Client: The target is a cupin domain from Peptoniphilaceae, possibly one domain of a larger protein, and the site spans several strands and their neighbouring loops. The target sequence is: MKYSVKDTSAKAHNIYESDNQVVTHLNLKAGESIPSHNSDMSVVVVIYEGEIIFTEENKDYTIKAGDIITLKPNLSHSLKALEDSKLMVIKSDLK

The starting binder is a nanobody with this sequence: DVQLVESGGGLVQPGGSLRLSCAASESSIRHDEVAWYRQGPGEQRELVAVIGSKGGTKYADSVKGRFTISRDNAKNMVYLLMSNLRPEDTAVYYCNREWSVPWGQGTQVTVSS

Structure prediction before any mutation:
């Protein structure tokens, strides 16, 4: 099945969702932040436009197109957009 | 769309109880960590309680033993049961999900005699 980013002004929306997986699109403007939070699912972040600072616990990563971040469950993380940025967040309940 | 709507606030006497609701209308929250925050007059917004998608909970020290966060994924709802309320619990309460949408309008809780 093919799923596409919706034509919306929303900063976040889910593209795909199942019993054990969700894919969320984030559309952030320069200077916007996602406050620190957790997930009890495994996370993969794929940035495909722009540049962000991704913070895992106390480590900062600057990421841009071609980069991914992976997170084990229950690690705190936050992000801040350095420029207008678009990314996919894949959360999976891996067994 | 990942929007959430807060409700259930009101005026209550010290020692009273309220249950706040956080509703998702369009997309399921079953895979999301959901958190309640509050902002009192002249204060910064602070984290109050968190519930993970598998039901694990965390609380701010100021509310431990008095507040209970819960979720009902079939109804697409998260709740904050607030007991033994104190005047310092007076605030606008907001819920938010992982990868945050913009903050909602919130729901006002006022604790006064």
């Amino acid at each position: 099945m093919k799923y596409s980013v919706k034509d919306t002004s929303a900063k976040a929306h889910n593209i795909y969702e199942s019993d054990n997986q969700v894919v969320t699109h984030l559309n952030l403007k320069a200077g916007e932040s996602i406050p620190s939070h957790n997930s009890d699912m495994s996370v993969v972040v794929v940035i495909y436009e722009g540049e962000i600072i991704f913070t895992e616990e106390n480590k900062d990563y600057t990421i841009k197109a071609g980069d991914i971040i992976t997170l084990k469950p229950n690690l705190s993380h936050s992000l801040k957009a350095l420029e207008d940025s678009k990314l996919m967040v894949i959360k999976s309940d891996l067994k | 769309d990942v929007q959430l709507v807060e409700s259930g606030g009101g005026l209550v006497q010290p020692g009273g109880s309220l249950r706040l609701s956080c509703a998702a209308s369009e997309s399921s929250i079953r895979h999301d960590e959901v958190a309640w925050y509050r902002q009192g007059p002249g204060e910064q917004r602070e984290l109050v309680a968190v519930i993970g998608s598998k039901g694990g909970t965390k609380y701010a020290d100021s509310v431990k033993g008095r507040f209970t966060i819960s979720r009902d994924n079939a109804k697409n709802m998260v709740y904050l049961l607030m007991s033994n309320l104190r005047p310092e619990d007076t605030a606008v309460y907001y819920c938010n999900r992982e990868w945050s949408v913009p903050w909602g309008q919130g729901t006002q809780v006022t604790v006064s005699s």

Consultant: All the structures and changes in binding discussed here are predictions, not measurements. Each step makes a substitution in the incumbent, the best binder so far, and is judged against it.

Client: What does H31N do in CDR1?

Consultant: H31 hydrogen-bonds to the target's S18 backbone and K91, and rests against D19, N20, V22 and M41. The variant ranks far lower. No reliable bound arrangement emerges, so it is only a guess that asparagine is too small to replace the ring.

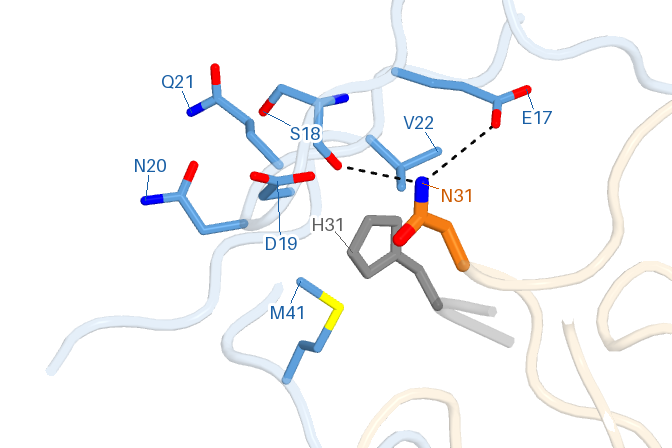
H31N is shown near target S18, V22 and M41, with the old side chain gray, the new one orange and target residues blue. Here and below, any dashes link polar atoms that lie close in one sampled model; the text follows the consensus of the predictions, so the two can differ.

Client: And K54H, in CDR2?

Consultant: K54 contacts target D40 and forms a salt bridge with D93. The ranking is about level, so lysine stays. Histidine hydrogen-bonds to both aspartates, which may offset the lost bridge.

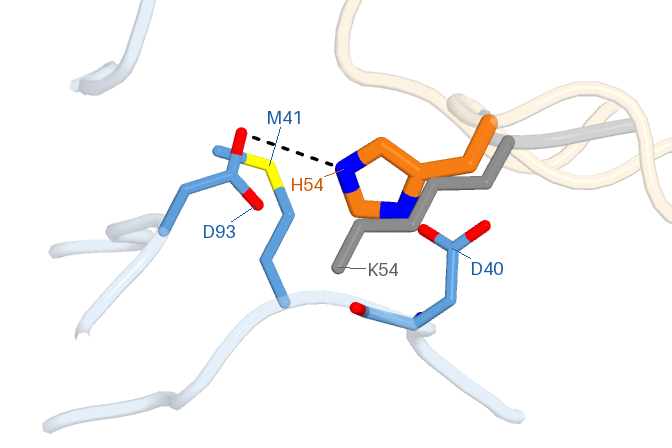
K54H appears with target D40, M41 and D93.

Client: What about S27D, in CDR1?

Consultant: S27 only grazes target N14. This design is predicted to bind better and becomes the incumbent. Aspartate lies against target H13 and N14 and hydrogen-bonds to the N14 backbone, while binder S28 and R97 also gain bonds to N14. That network probably outweighs the lost salt bridge between binder D32 and target K91.

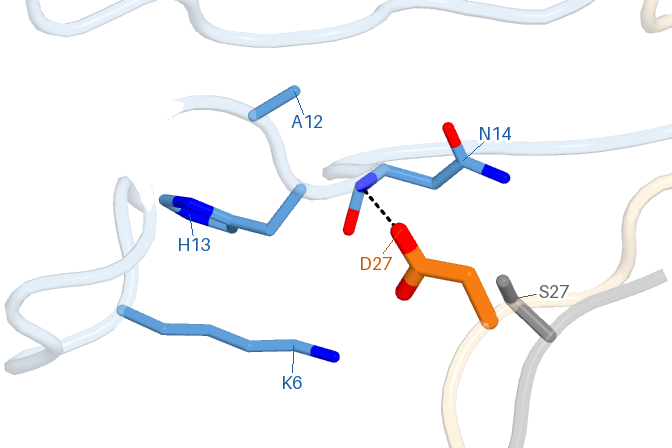
S27D is drawn beside target A12, H13 and N14.

Client: How does S53K fare in CDR2?

Consultant: S53 hydrogen-bonds to target D40 through both backbone and side chain. Lysine ranks lower. It reaches target S18, D19, V22 and M41 instead, and the binder shifts, losing its D27 contacts. The long side chain seems to displace a useful arrangement.

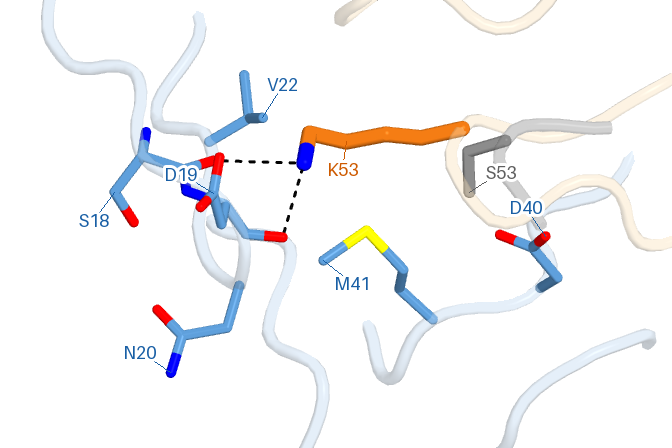
S53K is shown among target S18, D19, V22, D40 and M41.

Client: And G52S, next door?

Consultant: G52 scarcely meets target D40. By the model, the serine version is more likely to bind, making S27D/G52S the incumbent. The added hydroxyl hydrogen-bonds to D40, plausibly helping by giving the carboxylate a partner with little bulk. Binder W99 also gains contact with target T24, and binder S100 with target K11.

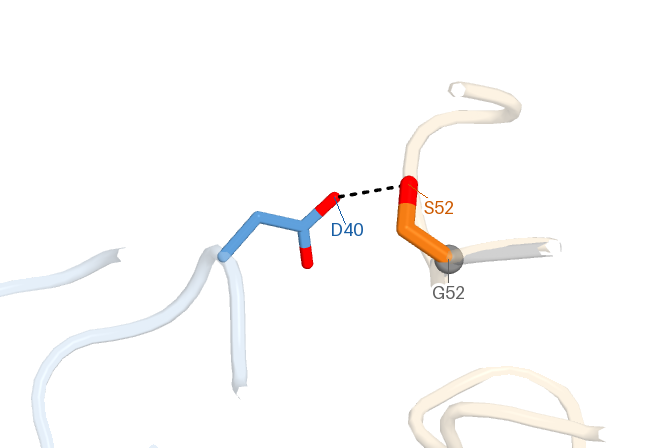
G52S appears beside target D40.

Client: What does K54H do in this incumbent?

Consultant: K54 still holds target D40 and D93, and lies near the like-charged target K95. Here histidine is predicted to bind worse. It again bonds to both aspartates, but hydrogen bonds from binder E98 and S100 to target H37 and K11 disappear. The cost of a substitution apparently depends on the surrounding design.

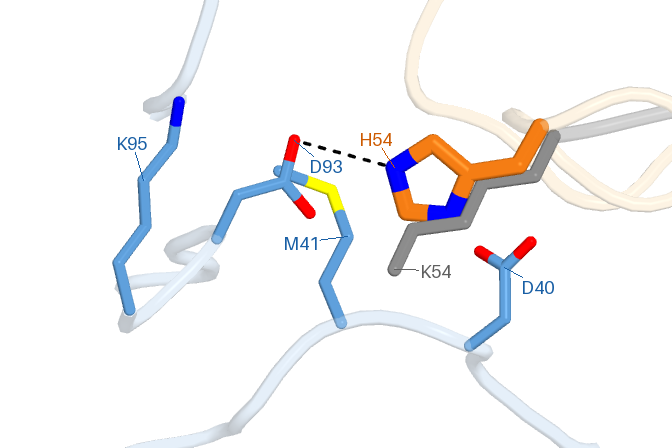
K54H is drawn with target D40, D93 and K95.

Client: What happens with E98T, in CDR3?

Consultant: E98 hydrogen-bonds to target H37 and forms a salt bridge with K91. The variant is far less likely to bind, by the model. Threonine merely touches H37, the binder shifts, and its D27 contacts vanish. Glutamate's reach and charge probably help position the whole nanobody.

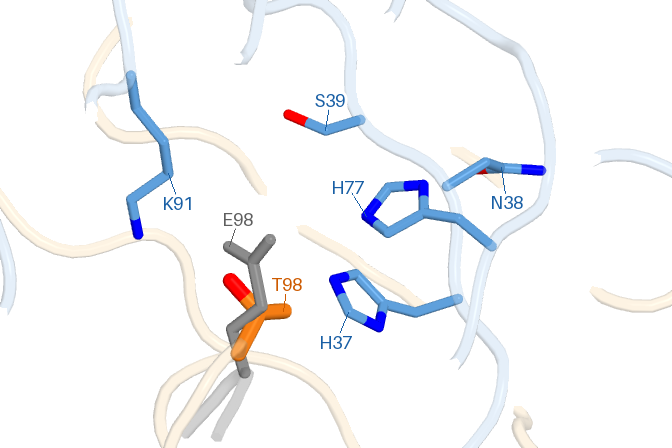
E98T is shown near target H37, S39 and K91.

Client: And D27G?

Consultant: D27 sits against target H13 and N14, bonding to the latter's backbone. Glycine ranks far lower. It makes no lasting contact, and binder S28 and R97 lose N14 too, suggesting that aspartate supports the bonds around it.

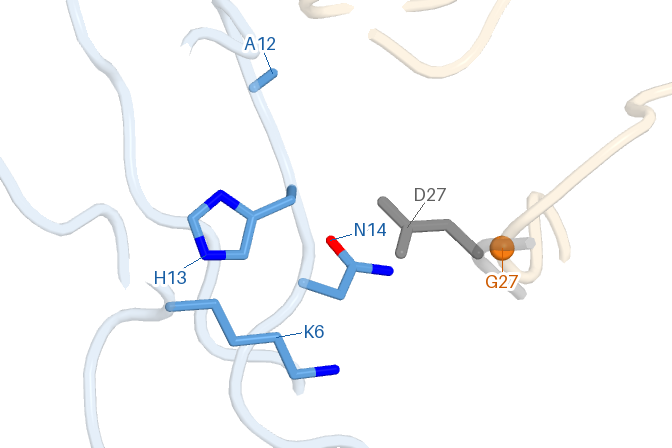
D27G appears with target A12, H13 and N14.

Client: How about K54N?

Consultant: K54 engages target D40 and pairs with D93. Predicted binding is worse. Asparagine keeps hydrogen bonds to D40 but loses D93, probably because it is shorter and uncharged.

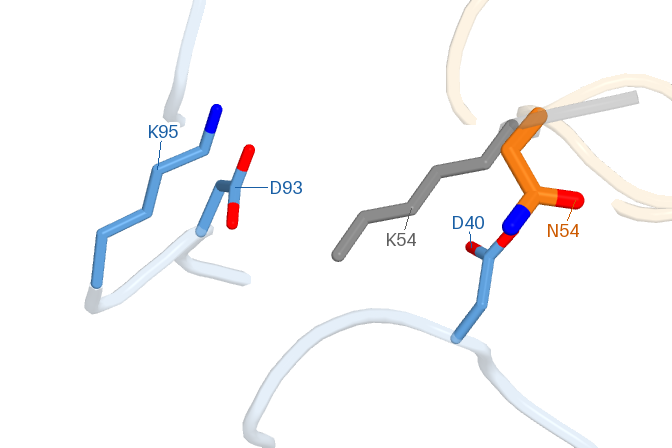
K54N is drawn beside target D40, D93 and K95.

Client: What does D32G do in CDR1?

Consultant: In the incumbent, D32 only brushes target K91. The substitution ranks lower. Glycine has similarly little contact, and binder R97 loses its bond to target N14. The local contacts don't explain this, though glycine may loosen the loop.

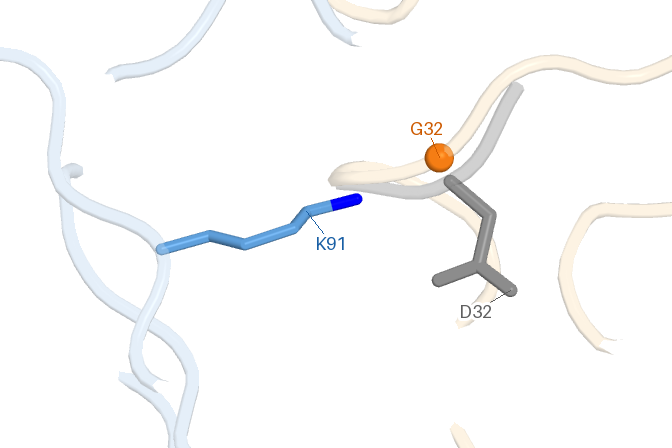
D32G is shown with target K91.

Client: And D27T?

Consultant: This replaces the aspartate lying along target H13 and N14. Threonine is predicted to bind worse. It hardly reaches N14, and binder R97 and W99 lose target N14 and H37 respectively. Its branched, neutral side chain seems a poor stand-in.

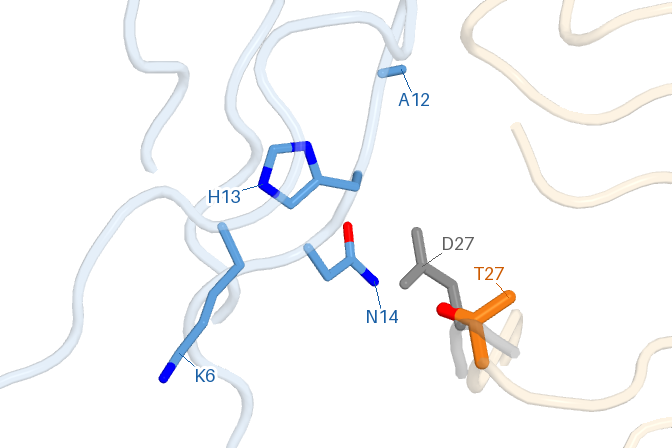
D27T appears near target H13 and N14.

Client: What about V101K, in CDR3?

Consultant: V101 has only a glancing contact with target A12. By the model, lysine makes binding less likely. It finds no stable partner, and again binder R97 and W99 lose target N14 and H37, so it may disturb CDR3 indirectly.

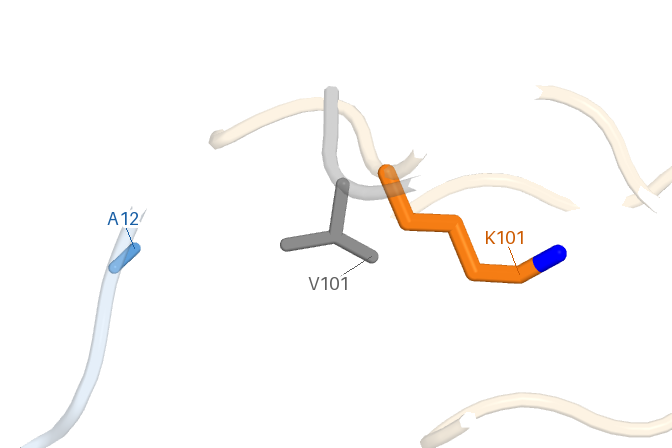
V101K is drawn beside target A12.

Client: How does D27W fare?

Consultant: D27 supplies contact with target H13 and a hydrogen bond to the N14 backbone. Predicted binding is far worse with tryptophan. The ring leans on target N14, I15 and E17, but the bonds to N14 from binder positions 27, 28 and 97 all go. Bulk apparently cannot replace that polar network.

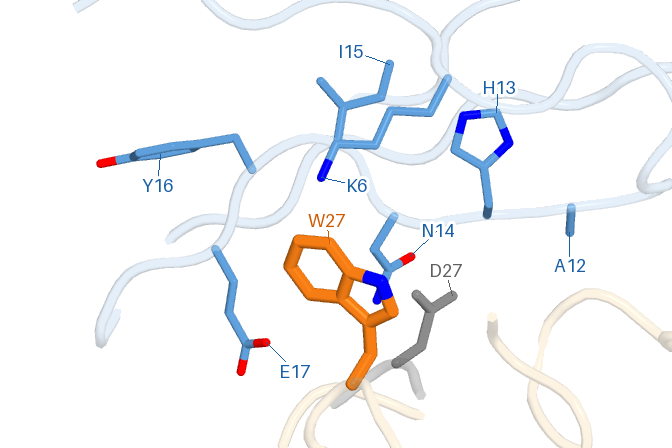
D27W is shown with target H13, N14, I15 and E17.

Client: And H31R?

Consultant: H31 nestles against target N20, V22 and M41, bonding to S18 and K91. Arginine ranks lower. It keeps most of those contacts and adds a salt bridge to target D93, but binder R30 loses its bridge to target D19. The longer side chain may disrupt its neighbour.

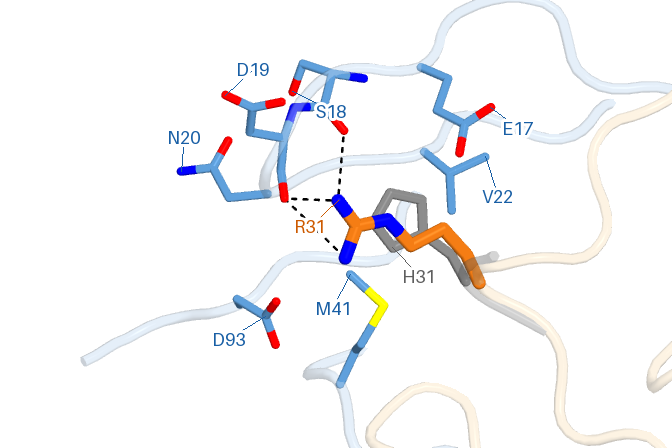
H31R appears among target S18, D19, V22, M41 and D93.

Client: What does R30G do, also in CDR1?

Consultant: R30 bonds to the target's S18 backbone and pairs with D19. The design is less likely to bind, by the model. Glycine holds neither contact, and a new bond from binder H31 to target E17 seems insufficient compensation on this acidic patch.

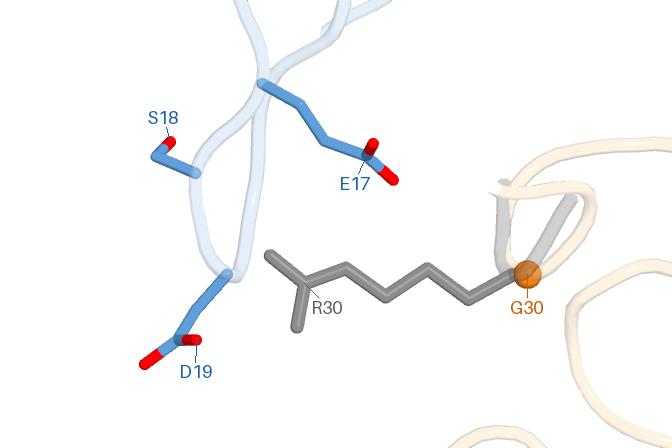
R30G is drawn with target E17, S18 and D19.

Client: How about D27Q?

Consultant: D27 meets target H13 and N14, as before. Glutamine ranks lower. It reproduces aspartate's own contacts, yet binder S28 and R97 lose their bonds to N14. The extra length or missing charge may misalign the surrounding residues.

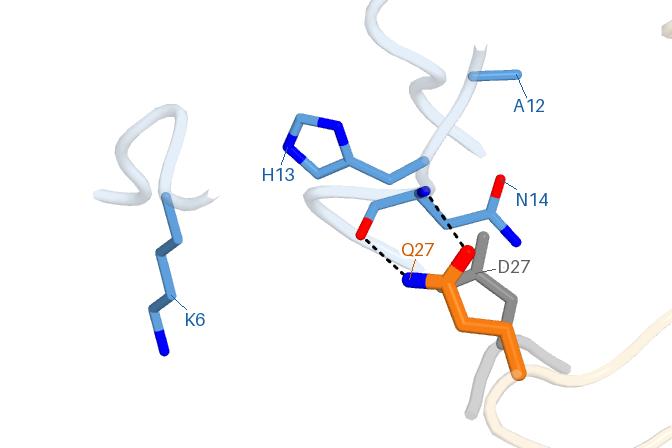
D27Q is shown beside target H13 and N14.

Client: And H31G?

Consultant: H31 covers target N20, V22 and M41 and bonds to S18 and K91. Glycine is predicted to bind far worse. Only the backbone bond to K91 survives. Together with asparagine and arginine, this suggests that the position needs a sizeable side chain, with histidine fitting best.

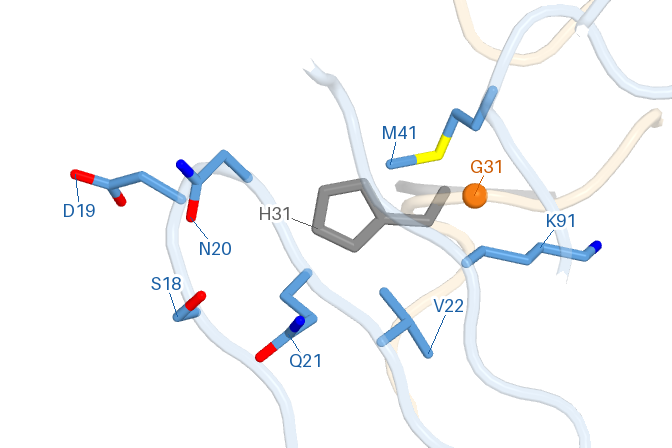
H31G appears near target S18, N20, V22, M41 and K91.

Client: What happens with R97Y, in CDR3?

Consultant: R97 hydrogen-bonds to target N14. Tyrosine ranks higher and joins the incumbent. It only skims target A12, so its own contacts don't explain the gain. Elsewhere, binder D1 and W99 gain hydrogen bonds to target K11, and binder D32 regains its bridge to target K91, although some packing on target H13 and H37 is lost. The loops may settle more favorably overall.

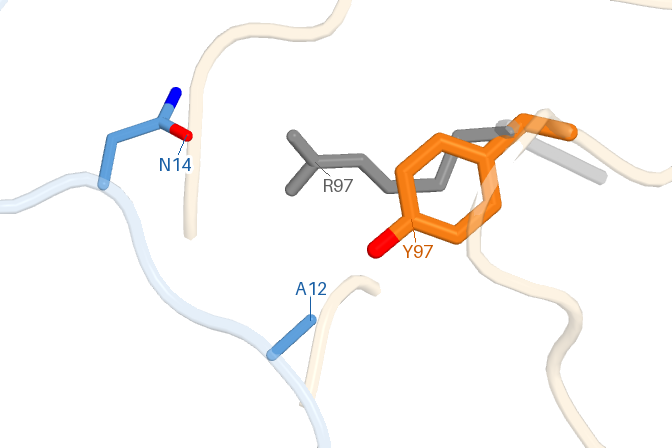
R97Y is drawn with target A12 and N14.

Client: And G56S, in CDR2?

Consultant: G56 makes no persistent contact with the target. Predicted binding is essentially unchanged, so glycine stays. Serine finds no partner either, presumably because the position lies outside the interface.

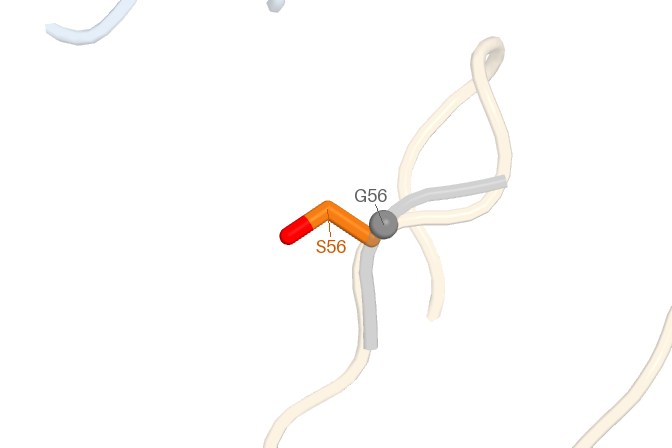
G56S is shown with no target residue close enough to draw.

Client: Which design comes out best?

Consultant: S27D/G52S/R97Y ranks far higher than the start, with moderate confidence in its predicted interface. Its sequence is: DVQLVESGGGLVQPGGSLRLSCAASEDSIRHDEVAWYRQGPGEQRELVAVISSKGGTKYADSVKGRFTISRDNAKNMVYLLMSNLRPEDTAVYYCNYEWSVPWGQGTQVTVSS

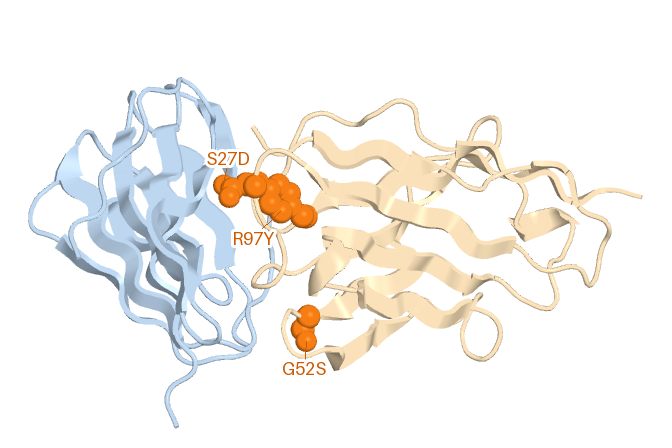
The whole final complex shows the target in pale blue, the binder in pale orange and the side chains of S27D/G52S/R97Y as orange spheres.

Client: What does this target want from a binder?

Consultant: The predictions favor well-placed polar groups in all three loops. In CDR1, that means aspartate at 27 beside target N14, arginine at 30 facing target E17 and D19, and histidine at 31 against target V22 and M41. In CDR2, they favor small hydroxyl side chains at 52 and 53 around target D40, with lysine at 54 reaching target D93.

In CDR3, glutamate at 98 links target H37 and K91, and tyrosine is preferred to arginine at 97, perhaps indirectly. Binder W99 covers the hydrophobic target residues L26, I34 and V89, though no step tests it.

The predictions argue against glycine at binder positions 27, 30, 31 or 32, bulk at 27, lysine at 53 or 101, and shorter neutral residues at 31, 54 or 98. New contacts deserve caution when they come at the expense of a neighbour's bonds.